User: The target is the mRNA interferase MazF from the Rhizobium/Agrobacterium group: MKRGDVVTVILSSDLGKPRPAVVVQTDSMTESQLRTLLVCPITSFSSGPSIFRVPVEPTSTNGLKLQSEVMVDKISPASRQRIGDVIGTFDDVTMRRVERSMALALGFAG

The starting nanobody, numbered sequentially along its chain, is: QVQLQESGGGLVQAGGSLRLSCAASGYTSSTPPMGWYRQAPGKEREFVAAIYSESDTSYADSVKGRFTISRDNAKNTVYLQMNSLKPEDTAVYYCAARISTYSSDLYWGQGTQVTVSS

This is the structural model for those sequences.
């Protein structure tokens, strides 16, 4: 599992439905003894335009089935037991857009 | 074939305790996320507790502080310790397991009745 992988995850408090998410943490953090990974959930429901939401089209390589948004505003830790399989990966262009949105959300970009 | 078998239900006085057990069989890999749901007559089934790992458990607000979920991986068994029981806890309690992260479906046990008398 590496940065940019699209995974299934359960982020609800119950045994809810798995949802797609993208791994956004650096690979050295994934290889660490930390028990959680940082992910951004992916939704097919649009809440309107936002610089904290990154639109993505479904492709055979990213594993998505519908036009979707990466919800950078909902970045969350998830325990490894909540994370299912890797269903795809984002390309470098998509990941740069996610990274730019995260930098804005966290106040690192001017 | 995945099978979930609940036990430990029964009749108890308000303020009493019960321990429910759910033995799981029929899967060959990692310990799946498991939990408990309950359904009172005429109501929808509701979440009670879930366990993803010993450090990742969750509870419905109505049971926090009174119920404790735990797991014995060697026995493939999940427990629900129910303390300070109230008449409102009366329900059929169902064990549930998430065997696949690709499916929205849960595997369910047959249920065990818990009745709390006042």
């Amino acid at each position: 599992m590496k940065r940019g992988d699209v995974v299934t995850v359960i982020l609800s408090s119950d045994l809810g439905k798995p949802r797609p998410a993208v791994v956004v943490q650096t690979d050295s953090m994934t290889e660490s003894q930390l028990r959680t990974l940082l992910v951004c959930p992916i939704t097919s429901f649009s809440s309107g335009p936002s610089i904290f939401r990154v639109p993505v089209e479904p492709t055979s390589t990213n594993g998505l089935k519908l036009q979707s948004e990466v919800m950078v505003d909902k970045i969350s830790p998830a325990s490894r037991q909540r994370i299912g399989d890797v269903i795809g990966t984002f390309d470098d262009v998509t990941m740069r857009r996610v990274e730019r949105s995260m930098a804005l959300a966290l106040g690192f970009a001017g | 074939q995945v099978q979930l078998q609940e036990s430990g239900g029964g009749l108890v006085q308000a303020g009493g305790s019960l321990r429910l057990s759910c033995a799981a069989s029929g899967y060959t890999s990692s310990t799946p996320p498991m939990g408990w749901y309950r359904q009172a007559p005429g109501k929808e089934r509701e979440f009670v507790a879930a366990i993803y790992s010993e450090s990742d458990t969750s509870y419905a607000d109505s049971v926090k502080g009174r119920f404790t979920i735990s797991r014995d991986n060697a026995k493939n068994t999940v427990y629900l310790q129910m303390n300070s029981l109230k008449p409102e806890d009366t329900a059929v309690y169902y064990c549930a397991a998430r065997i696949s992260t690709y499916s929205s479906d849960l595997y369910w046990g047959q249920g065990t009745q818990v009745t709390v008398s006042s």

Where do they meet?

Expert: The nanobody surrounds the target's Ile10–Pro18 loop and reaches its Ser79–Asp85 stretch. Every structure and binding outcome here is a prediction, with nothing measured.

User: What do T31N and Y52F do?

Expert: Binder Thr31 has no steady contact. Tyr52, in CDR2, lies against target Ile10, Leu15, Gln81 and Arg82 and hydrogen-bonds to the Asp14 backbone. Predicted affinity is much higher, making this the parent sequence. Phe52 keeps target Ile10, Leu15 and Arg82, Asn31 grazes Gln81, and binder Pro33 gains Ile10. This greasy patch may prefer a ring without a hydroxyl, though neither substitution is isolated.

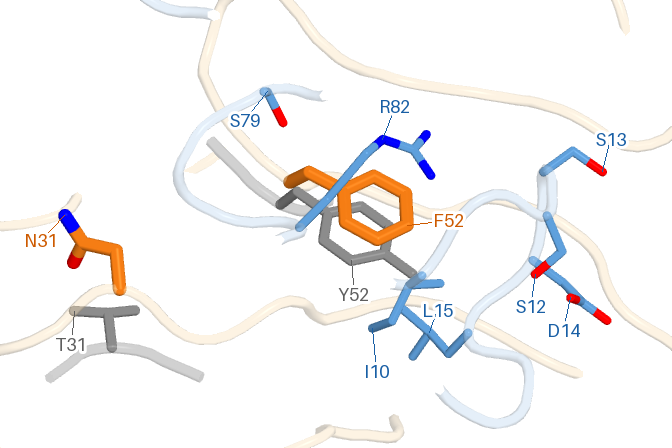
Y52F and T31N near target Ile10, Leu15 and Arg82, with old side chains gray, new ones orange and target residues blue. Throughout, dashed lines are the polar contacts of just the one model drawn; a bond that most other predictions lack is treated as absent in the text.

User: And F52Y with R98Q?

Expert: Besides restoring the hydroxyl, this step replaces CDR3's Arg98, which touches target Ile10 and Pro18 and hydrogen-bonds to the Leu15 and Gly16 backbone. It ranks far worse, with no reliable pose. Glutamine may be too short for those bonds.

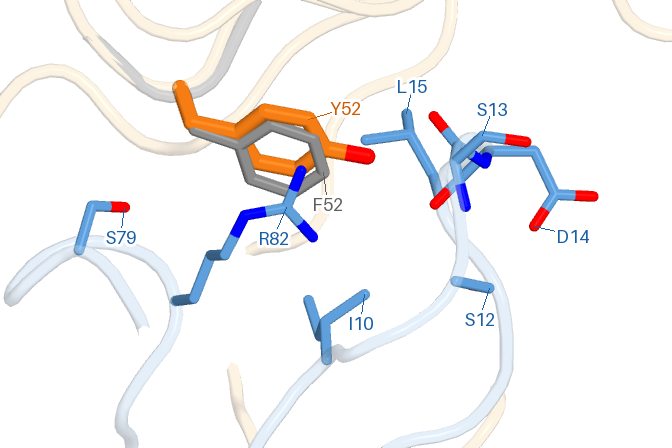
F52Y, overlaid on the parent pose, near target Ile10 and Leu15.

User: What about S100R and S104W?

Expert: Binder Ser100 has no stable partner, and Ser104 touches target Lys17. Predicted binding is improved, and both carry forward. Trp104 hydrogen-bonds to target Thr8 and covers Ile10, Pro18, Ile83 and Gly84, while Arg100 brushes the last two. The indole's broad nonpolar face probably outweighs the contacts that binder Arg98 and Thr101 give up.

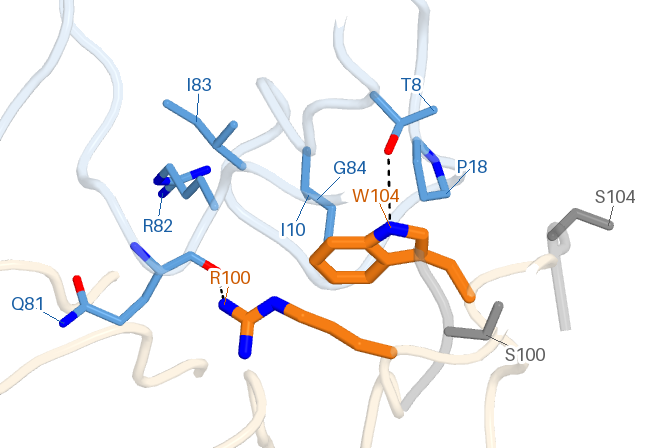
S104W and S100R by target Thr8, Pro18 and Ile83, with the old binder overlaid on the new pose.

User: Suppose F52Y comes with W104S?

Expert: Both binder rings border target Ile10. Reverting them is computed to be strongly unfavorable. Tyr52 regains its backbone bond, but Ser104 reaches only target Lys17, suggesting that the bond cannot replace nonpolar coverage.

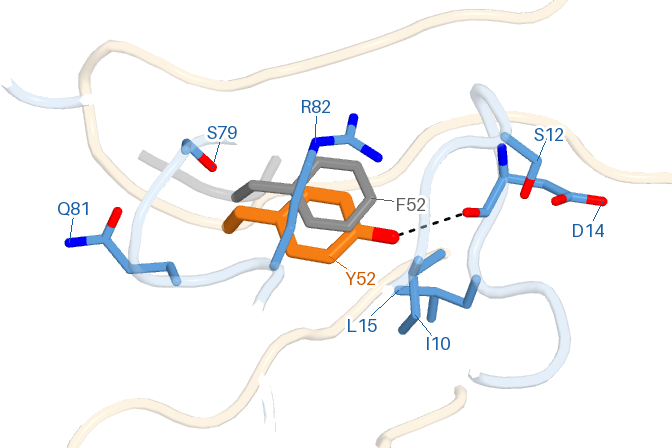
F52Y beside target Ile10, Asp14 and Leu15.

User: How about S29F, F52Y, S55D and W104E?

Expert: Alongside those rings, this changes binder Ser29, which lacks steady contacts, and Ser55, which hydrogen-bonds to target Arg35. Predicted affinity is far lower. Asp55 forms a salt bridge with that arginine, but Phe29 and Glu104 find no partner. Uncovering the tryptophan's patch likely contributes.

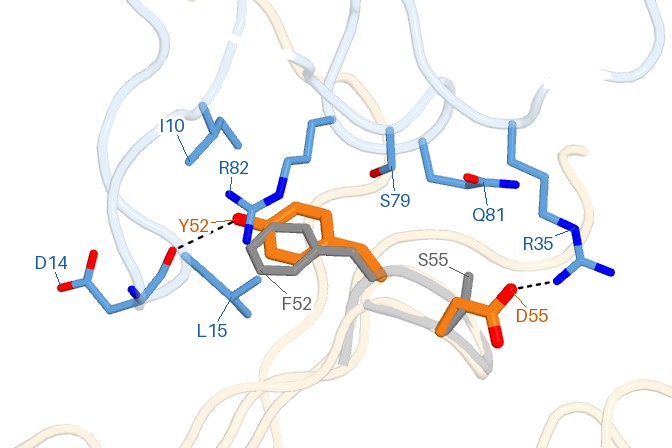
F52Y and S55D with target Leu15, Arg35 and Arg82.

User: What happens with S55N and D56Y?

Expert: Binder Ser55 bonds to target Arg35, while Asp56 hydrogen-bonds to Ser79 and forms a salt bridge with Arg82. The pair is expected to reduce affinity sharply. Asn55 loses contact, and Tyr56 merely rests against target Ser79 and Arg82. The missing polar bonds are the probable cost.

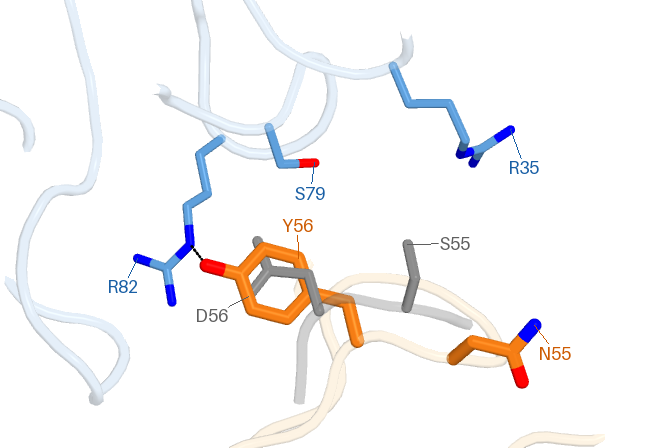
D56Y and S55N near target Arg35, Ser79 and Arg82.

User: And T57I, S58N, T101Q and D105R?

Expert: Binder Ser58 hydrogen-bonds to the target's Ser13 backbone, Thr101 skims Asp85, and Thr57 and Asp105 have no steady contacts. This step ranks better and becomes the parent sequence. Asn58 keeps the bond, and the other three make no lasting contact. Binder Tyr37 gains a hydrogen bond to target Asp14 and Trp104 reaches Arg82, so the benefit may be indirect.

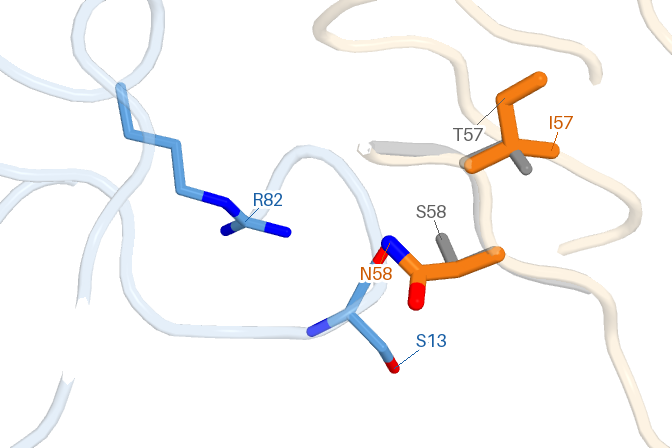
S58N and T57I with target Ser13 and Arg82.

User: What of F52W, S55R, D56G and W104I?

Expert: These replace both binder rings, Asp56 with its salt bridge, and Ser55, now just grazing target Arg35. Predicted binding is greatly reduced, and no placement is trustworthy. Too much changes to blame one substitution.

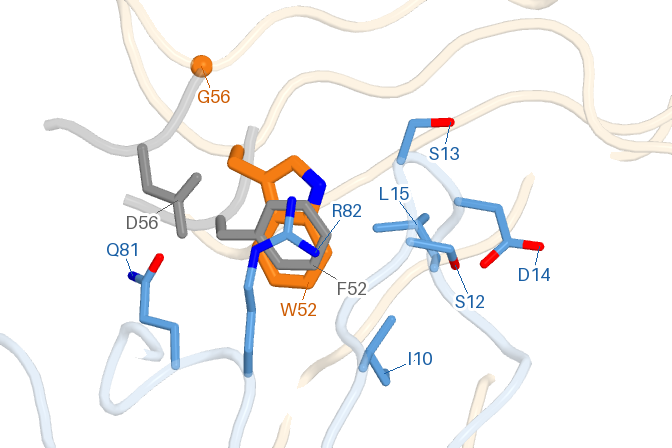
F52W and D56G near target Ile10, Leu15 and Arg82.

User: How do M34I and F52L fare?

Expert: Binder Met34 brushes target Leu15, and Phe52 spans Ile10, Leu15 and Arg82. The result ranks much worse. Ile34 still brushes the leucine, but Leu52 retains only the arginine. Being hydrophobic seems insufficient without the ring's reach.

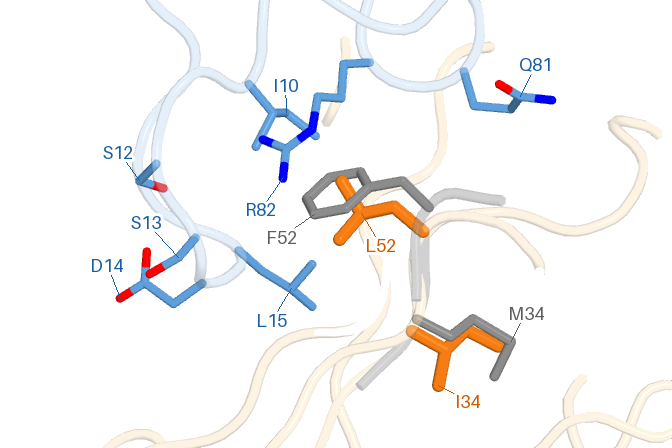
F52L and M34I by target Ile10, Leu15 and Arg82.

User: And F52Q, D56S, R98Q and W104F together?

Expert: Binder Phe52, Arg98 and Trp104 converge on target Ile10, while Asp56 holds Arg82. The combination is computed to be highly unfavorable and yields no dependable complex, plausibly because several anchors go at once.

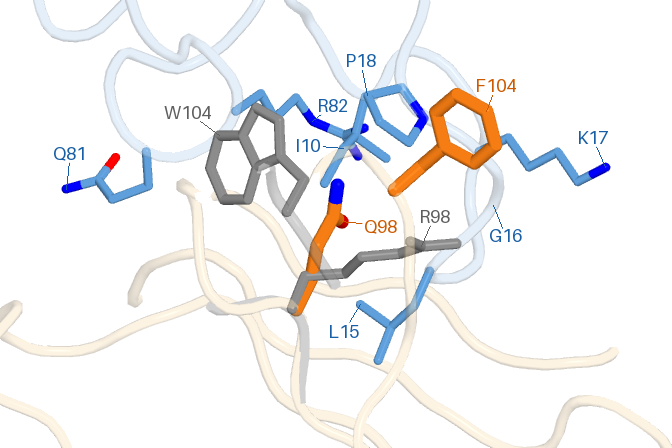
W104F and R98Q, overlaid on the parent pose, near target Ile10, Gly16 and Pro18.

User: What about A50R, S55H, D56L and R98S?

Expert: Binder Ala50 sits against target Leu15, Ser55 skims Arg35, and Asp56 and Arg98 supply polar bonds. Predicted affinity falls steeply, leaving the pose uncertain. Those bonding groups disappear, and Arg50 may crowd the target loop.

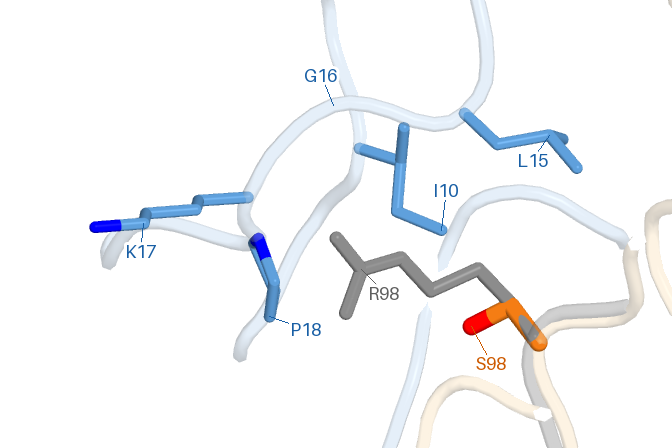
R98S, overlaid on the parent pose, beside target Leu15 and Gly16.

User: Consider F52Y, Y102S, W104N and R105D.

Expert: The binder's 52 and 104 rings flank target Ile10, whereas Tyr102 and Arg105 lack steady partners. This ranks worse. Tyr52 bonds to the target's Asp14 backbone and Ser102 to Asp85, but Tyr52 leaves Ile10 and Asn104 only grazes Lys17. The new bonds may partly offset the lost packing.

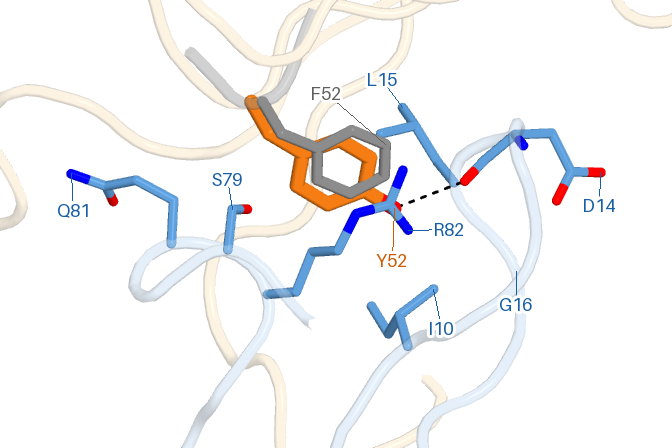
F52Y near target Ile10, Asp14 and Gln81.

User: What follows from M34Y, G35M, F52K and W104M?

Expert: Binder Met34 and Gly35 lightly touch target Leu15, and both rings touch Ile10. The step is expected to reduce affinity greatly, and its geometry is unresolved. Crowding and ring loss could both contribute.

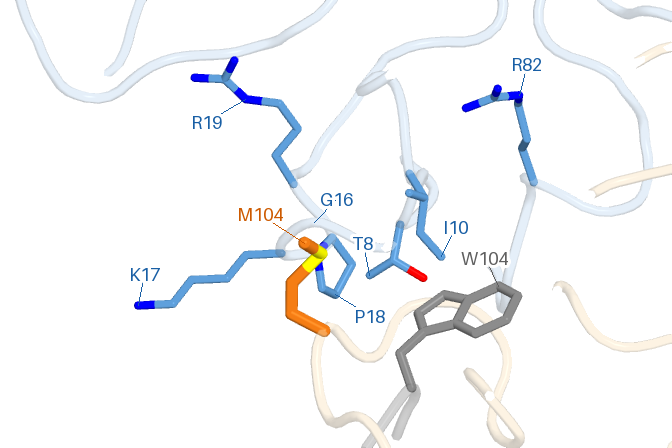
W104M, overlaid on the parent pose, near target Thr8, Ile10 and Pro18.

User: And G35E with A97V?

Expert: Both small binder residues graze target Leu15. Predicted binding is much reduced. The pose shifts, Glu35 brushes target Ile10 and Gly16, Val97 loses contact, and binder Tyr37 releases Asp14 and Leu15. Larger side chains probably intrude on the leucine's space.

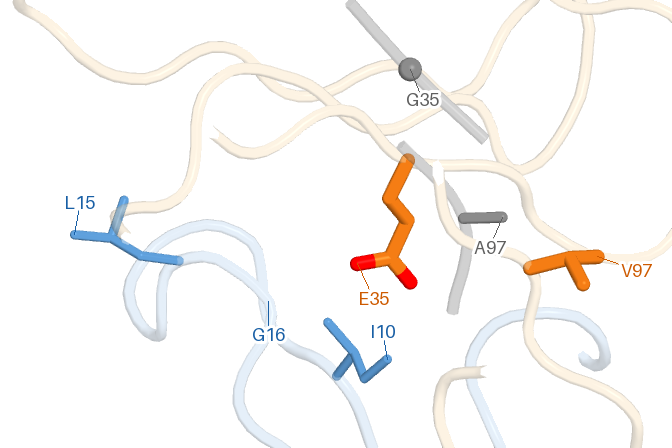
G35E and A97V around target Ile10, Leu15 and Gly16.

User: How about G35S, A96T, R98L and R100N?

Expert: Binder Gly35 and Ala96 border target Leu15, Arg98 bonds to the loop backbone, and Arg100 touches Gly84. This ranks far worse, without a credible pose, perhaps through crowding combined with lost hydrogen bonds.

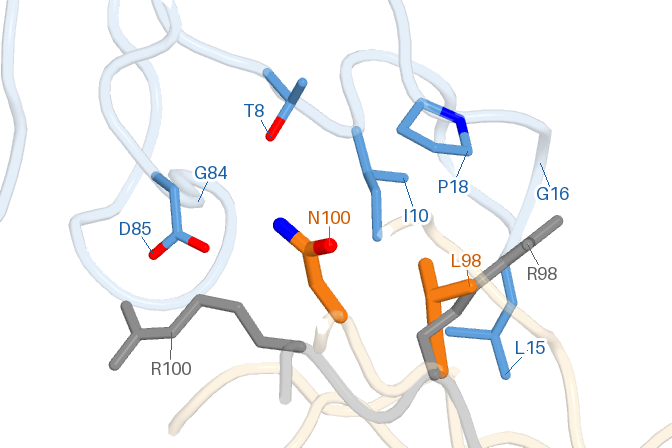
R98L and R100N, overlaid on the parent pose, near target Leu15, Gly16 and Gly84.

User: And F52L, A97L, R98S and R100P?

Expert: Binder Phe52, Ala97 and Arg98 all meet target Leu15, and Arg100 meets Gly84. Predicted affinity is far lower, and docking is inconclusive. The leucine's surroundings are remodelled, and proline may also distort CDR3.

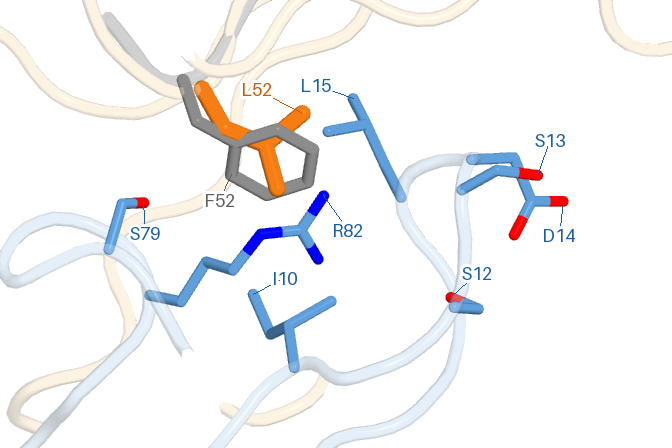
F52L, overlaid on the parent pose, by target Ile10, Leu15 and Arg82.

User: What does G35S with D56Y give?

Expert: Binder Gly35 adjoins target Leu15, and Asp56 bonds to Ser79 and Arg82. The pair is computed to be very unfavorable, with no reliable structure. D56Y kept a pose in an earlier parent sequence, so even serine may be too large at 35.

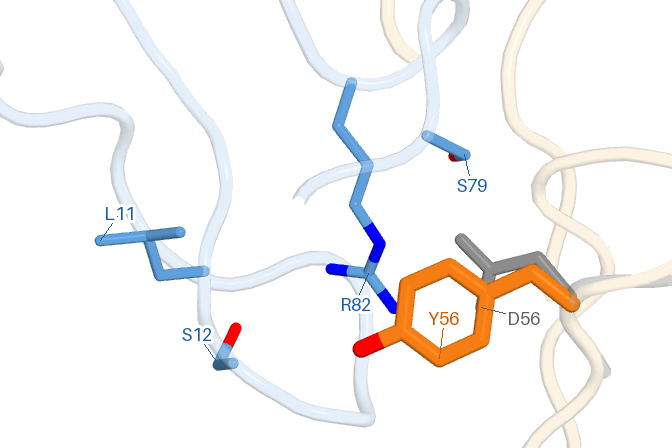
D56Y, overlaid on the parent pose, near target Ser79 and Arg82.

User: And R98L with W104F?

Expert: Binder Arg98 bonds to the target's Leu15 and Gly16 backbone, and Trp104 to Thr8. Predicted binding is reduced. Leu98 still touches target Ile10 and Leu15, and Phe104 covers Pro18, Ile83 and Gly84, but neither side chain can donate a hydrogen bond. The remaining packing probably preserves the pose.

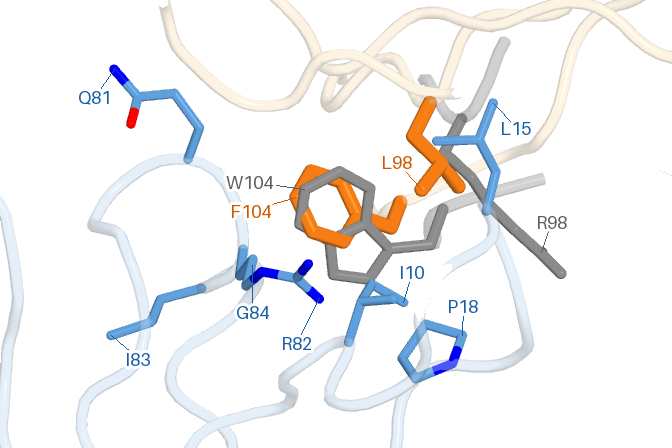
W104F and R98L near target Ile10, Pro18 and Ile83.

User: Which design ranks best overall?

Expert: The one carrying T31N, Y52F, T57I, S58N, S100R, T101Q, S104W and D105R ranks far better than the start, with a confidently predicted interface: QVQLQESGGGLVQAGGSLRLSCAASGYTSSNPPMGWYRQAPGKEREFVAAIFSESDINYADSVKGRFTISRDNAKNTVYLQMNSLKPEDTAVYYCAARIRQYSWRLYWGQGTQVTVSS

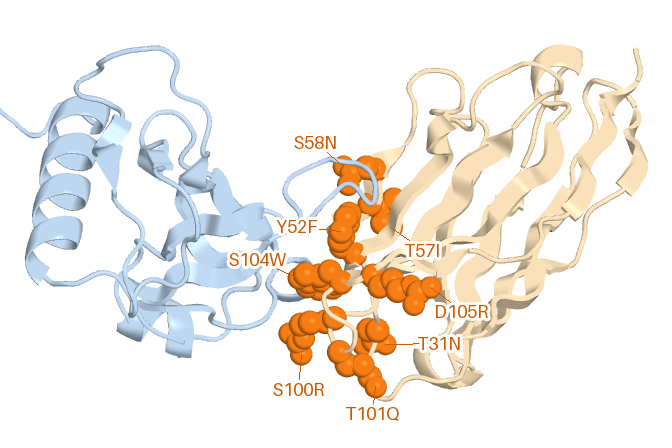
The final complex, with the target pale blue, the binder pale orange and changed side chains as orange spheres.

User: What does this target want from a binder?

Expert: The predictions favor enclosing target Ile10 and Leu15 with nonpolar surface, edged by polar bonds. That means phenylalanine at binder position 52, and tryptophan at 104 to cover target Pro18 and Ile83 while bonding to Thr8. Binder Arg98 and Tyr37 hold the loop backbone, Asn58 bonds to target Ser13, and Asp56 pairs with target Ser79 and Arg82.

They disfavor enlarging binder Gly35, Ala50, Ala96 or Ala97 around target Leu15, removing the acid at 56 or the arginine at 98, and trading either ring for a smaller or more polar side chain. Every step combines substitutions, so these individual preferences remain inferences.